An arginine on one of the target's helices sits amid hydrogen bonds from the starting nanobody's CDR3, next to a hydrophobic patch that meets CDR1 and CDR2. The target is a phage-related protein from Fibrobacteraceae, possibly just one domain of it. Every structure here is predicted, and each verdict on binding is computed from those structures rather than measured.

Target: MEFIFFPDPQSYDPQRGEFKDQTGDVGKEIKDLSKRHRDLYLRVKTFLEVLLKVSDLTPFLRIEQIYKFPKEYEDLYEMRIPKQARGGVFRIYFCMSLRKLNTLILLCAELKHKTKPMKLETAMQKMKQYKELVKQGVMS

Starting nanobody: QVQLVESGGGLVQPGRSLRLSCAASGYISSGTILAWYRQAPGKQRELVASIFSNGAKLYADSVKGRFTISRDNGKNTVYLQMNSLKPEDTAVYYCNVLDSEYWGQGTQVTVSS

Numbering runs sequentially along each chain, making that arginine R43. Mutations are always in the binder, and each trial modifies the best design so far, called the parent sequence.

How would you classify T to S at position 32 with K to T at position 57, where the old residues only graze target I63 and K53, respectively?

Predicted to be affinity-enhancing, so both mutations carry forward. S32 still just grazes I63, but T57 makes a backbone hydrogen bond to K53, and binder N54 bonds to that lysine's backbone. A better-seated CDR2 may be the reason, though neither mutation is tested alone.

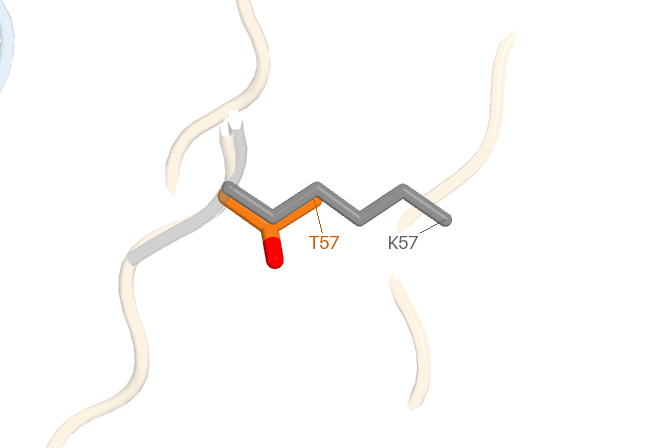
K to T at position 57, with no target residue near enough to draw; close-ups show old side chains in gray, new ones in orange and target residues in blue. In every panel, a dashed line is a polar contact in that particular model; the discussion ignores those that don't recur across predictions.

L58 packs against target E49, V50 and K53, and S100 has a backbone hydrogen bond to target R43. Would L to A at position 58 with S to L at position 100 alter binding?

Yes, predicted binding is much weaker. L100 keeps the backbone bond, but A58 hardly reaches E49, and binder D99 loses its packing on target I63 and Q65. Alanine is probably too small to cover the helix.

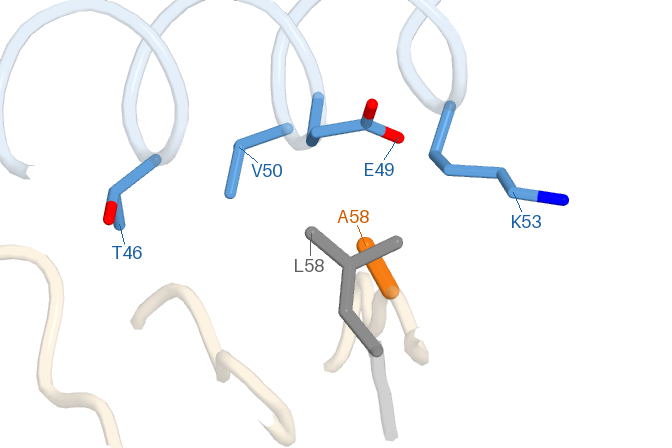
L to A at position 58, with target T46, E49, V50 and K53.

Would you keep G to D at position 31, where the glycine only brushes target P59, F60, I63 and Q65?

Keep it; predicted binding improves, and it joins the parent sequence. D31 packs on P59 and I63 and forms a salt bridge with target R62, while binder D99 gains one with target K83. Adding an acid beside an arginine, where there was no side chain, plausibly explains the gain.

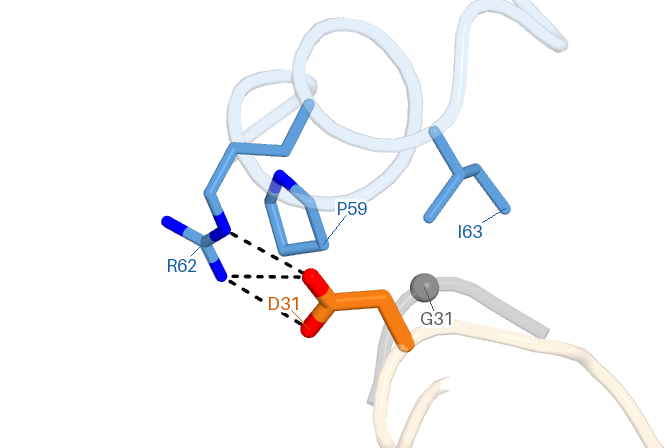
G to D at position 31, with target P59, R62 and I63.

L58 lies on target E49, V50 and K53, while E101 touches target A85 and hydrogen-bonds with R43 and R86. If built, would L to T at position 58 with E to L at position 101 beat the parent sequence?

Probably not; it is expected to fall far short. The prediction yields no reliable complex, so there are no new contacts to read. Less hydrophobic bulk at 58 or a lost charge near the arginines could be responsible.

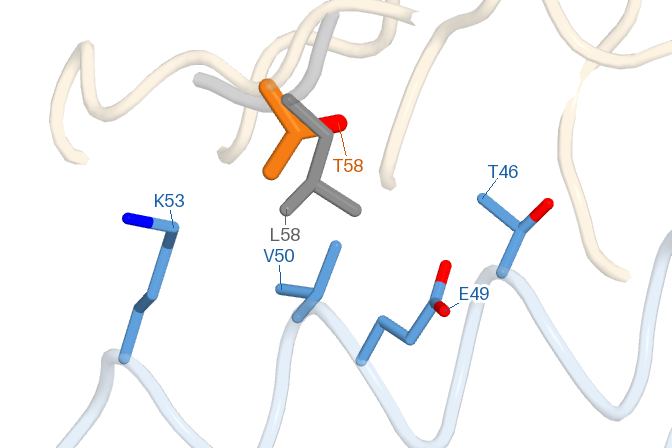
L to T at position 58, overlaid on the earlier pose with target T46, E49, V50 and K53.

Does the binder attach better after L to I at position 58 alone, replacing the leucine that covers target E49, V50 and K53?

No, it is predicted to attach far less well. I58 retains V50 and K53 but loses E49. The two side chains are isomers, so shape seems to matter: isoleucine branches closer to the backbone and may fit this helix poorly.

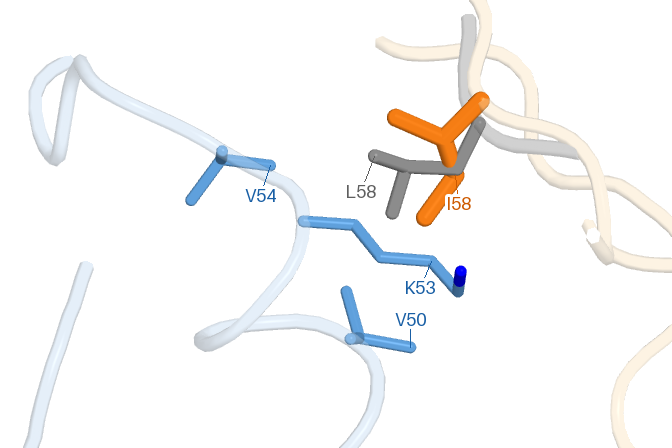
L to I at position 58, with the old binder overlaid on the new pose beside target V50, K53 and V54.

S100 and E101 both bond to target R43 through the backbone, and E101 also contacts target A85 and R86. How would you classify S to D at position 100 with E to D at position 101?

Neutral in the prediction, so the parent sequence stands. D100 preserves its backbone bond. D101 forms a salt bridge with R43 and packs on target P82 and A85, but gives up the R86 bond, perhaps an even trade.

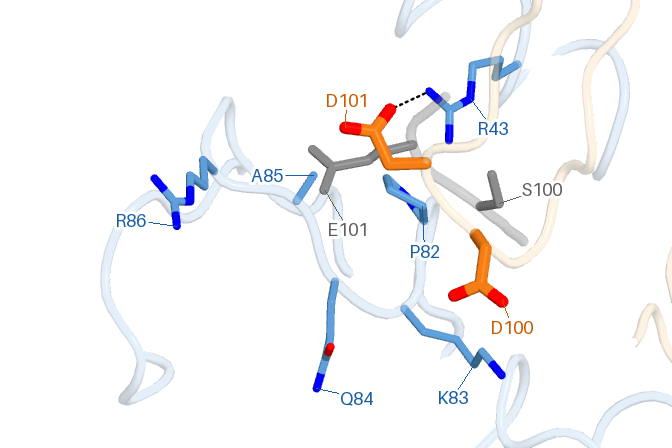
S to D at position 100 and E to D at position 101, with target R43 and P82 through R86.

A56 rests on target K53, and N96 by now scarcely touches target R43. Would A to I at position 56 with N to D at position 96 make a difference?

Yes, modelled binding is stronger, and both mutations carry forward. I56 packs on K53, binder T57 regains its backbone bond there, and D96 forms a salt bridge with R43. The charge pair and the larger hydrophobic side chain could each help; this trial cannot separate them.

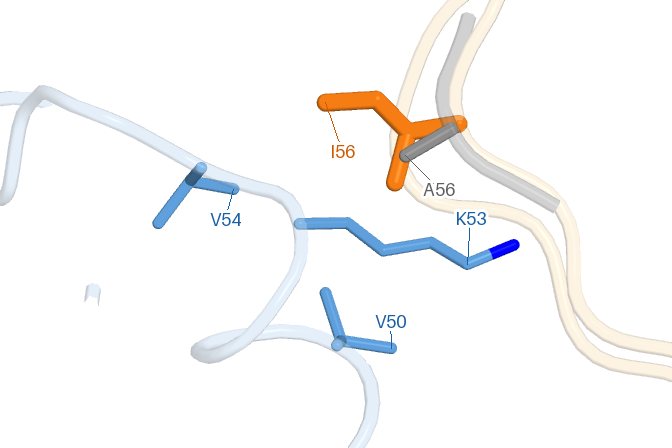
A to I at position 56, with target V50, K53 and V54.

I33 packs on target F47, V50 and F60, and S100 bonds to target R43 through its backbone. Would you keep or drop I to S at position 33 with S to P at position 100?

Drop it; predicted binding suffers badly, and no dependable pose emerges. Serine may leave the hydrophobic patch uncovered, while proline removes a backbone NH and could distort CDR3.

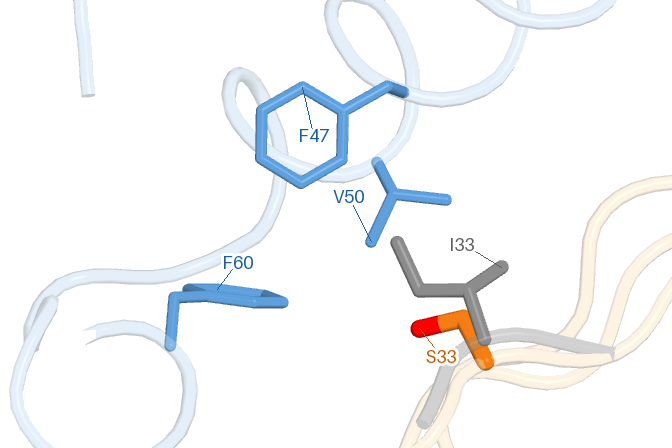
I to S at position 33, overlaid on the earlier pose with target F47, V50 and F60.

F52 covers target V50, V54, P59 and F60, while S53 has no consistent contact. Would F to Q at position 52 with S to G at position 53 outperform the parent sequence?

Probably not; they come out even in the prediction. Q52 holds only V50 and F60, G53 makes no lasting contact, and binder T57 loses its bond to target K53. Binder I56 picks up V54, which may compensate.

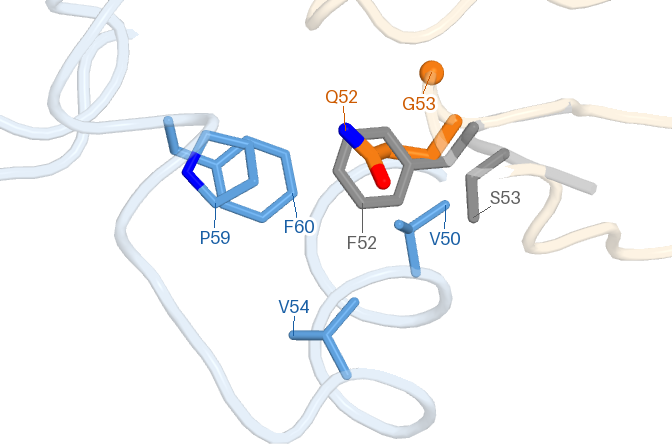
F to Q at position 52 and S to G at position 53, with target V50, V54, P59 and F60.

G55 has no regular contact, and S100 has its backbone bond to target R43. Does G to N at position 55 with S to G at position 100 improve attachment?

No, it is predicted to attach about as before. N55 stays clear of the target and G100 keeps the bond, which needs no side chain. Binder E101 gains a salt bridge with target R86, without evident benefit.

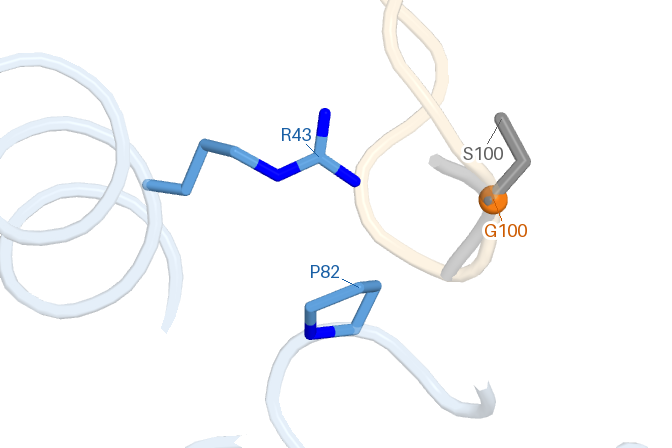
S to G at position 100, with target R43 and P82.

D96 pairs with target R43, while L98 packs on target T46 and F47 and has a backbone bond to Q65. How would you classify D to L at position 96 with L to I at position 98?

Strongly affinity-reducing, by prediction. L96 touches R43 but cannot pair with its charge. I98 keeps T46 and bonds to R43 through the backbone, but loses F47 and Q65. Binder L47 also leaves T46. Either mutation could account for the fall.

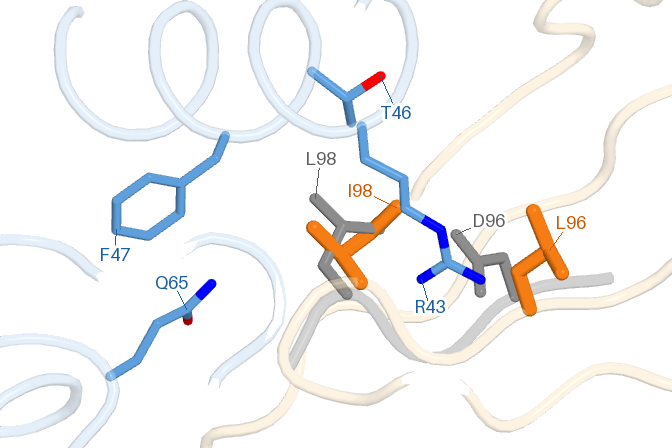
D to L at position 96 and L to I at position 98, with target R43, T46, F47 and Q65.

Would F to Q at position 52, off target V50, V54, P59 and F60, change binding when paired with G to N at the non-contacting position 55?

No, computed binding is essentially unchanged. Again Q52 keeps V50 and F60, binder I56 takes up V54, and T57 loses its bond. The aromatic ring appears dispensable here.

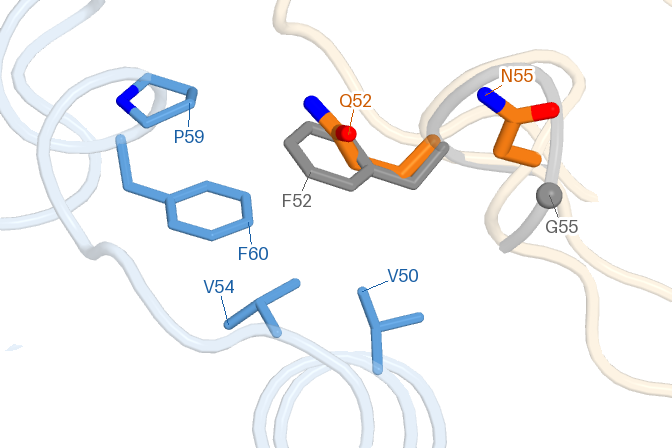
F to Q at position 52 and G to N at position 55, with target V50, V54, P59 and F60.

With F52 on that same patch and T57 backbone-bonded to target K53, would you keep F to L at position 52 with T to V at position 57?

Either way; predicted binding doesn't shift, and the parent sequence stays. L52 packs on target V50 and F60, and V57 only skims K53. Binder I56 reaches target V54, possibly offsetting these losses.

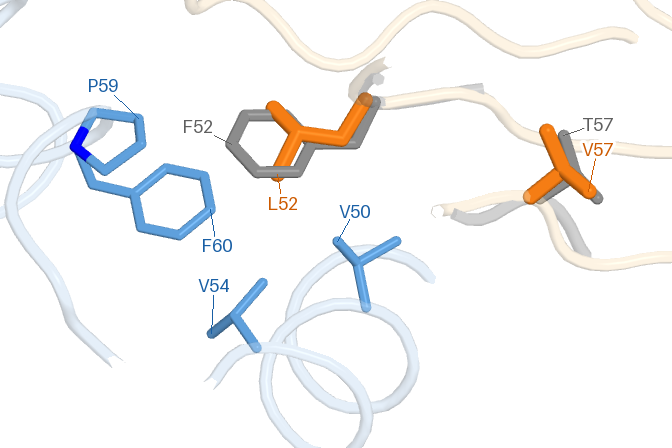
F to L at position 52 and T to V at position 57, with target V50, V54, P59 and F60.

Binder S50 lightly touches target T46 and V50, and S100 bonds to target R43. Would S to G at position 50 with S to D at position 100 beat the parent sequence?

Probably not; the two are modelled as level. G50 loses the faint contacts and D100 keeps the backbone bond, suggesting neither serine side chain contributes much.

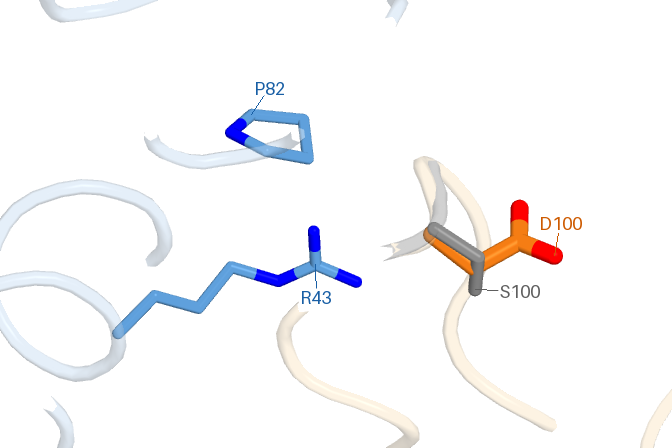
S to D at position 100, with target R43 and P82.

D31 packs on target P59 and I63 and pairs with R62, while I56 lies on target K53. Does the binder attach better after D to Q at position 31 with I to W at position 56?

No, predicted attachment is much poorer. Q31 keeps the packing but not the salt bridge. W56 still meets K53, but binder T57 loses its bond there. Other variants tolerate losing that bond, so the missing charge or tryptophan's bulk is the likelier cause.

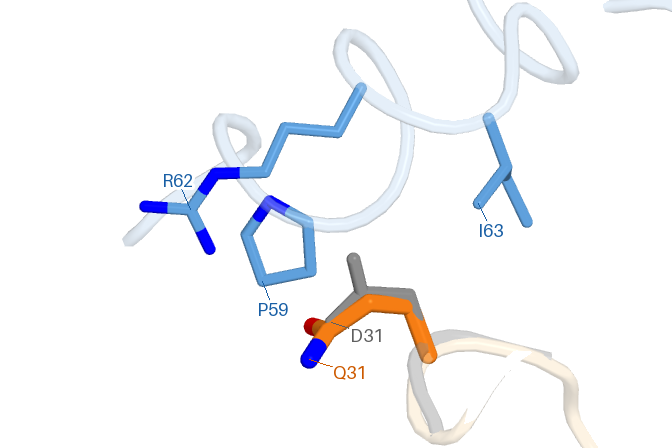
D to Q at position 31, with target P59, R62 and I63.

The best design overall carries D31, S32, I56, T57 and D96. It has a confidently modelled interface and is predicted to bind far better than the start.

Final nanobody: QVQLVESGGGLVQPGRSLRLSCAASGYISSDSILAWYRQAPGKQRELVASIFSNGITLYADSVKGRFTISRDNGKNTVYLQMNSLKPEDTAVYYCDVLDSEYWGQGTQVTVSS

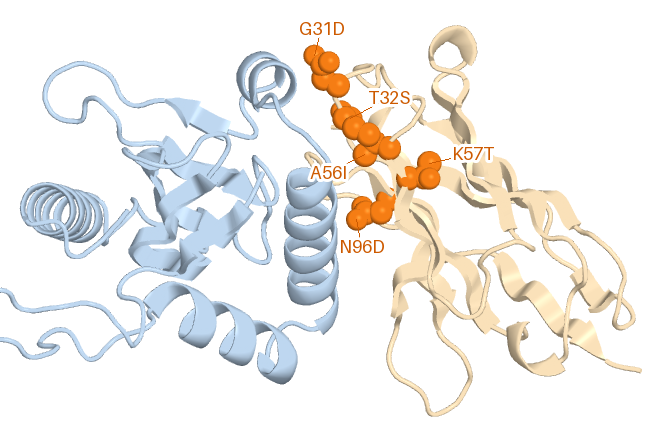
The final complex, with the target pale blue, the binder pale orange and side chains that differ from the start as orange spheres.

What, then, does this target want from a binder?

The predictions favor acids facing its arginines: binder D31 at R62 and, though never tested alone, D96 at R43, which also bonds with the CDR3 backbone. They favor leucine specifically at 58, across target E49, V50 and K53. With less direct evidence, they favor hydrophobic I33 and L98 against target F47 and its neighbors, and isoleucine at 56 on K53. Binder Y37, Q44, R45, L47 and W103 contact the target helix from R38 to T46 but are never varied.

Position 52 accepts phenylalanine, glutamine or leucine, and position 100 serine, glycine or aspartate. The predictions argue against shrinking or reshaping L58 and removing the acids at 31 or 96. Serine at 33, tryptophan at 56, isoleucine at 98, proline or leucine at 100 and leucine at 101 also warrant caution, although each appears only alongside another mutation.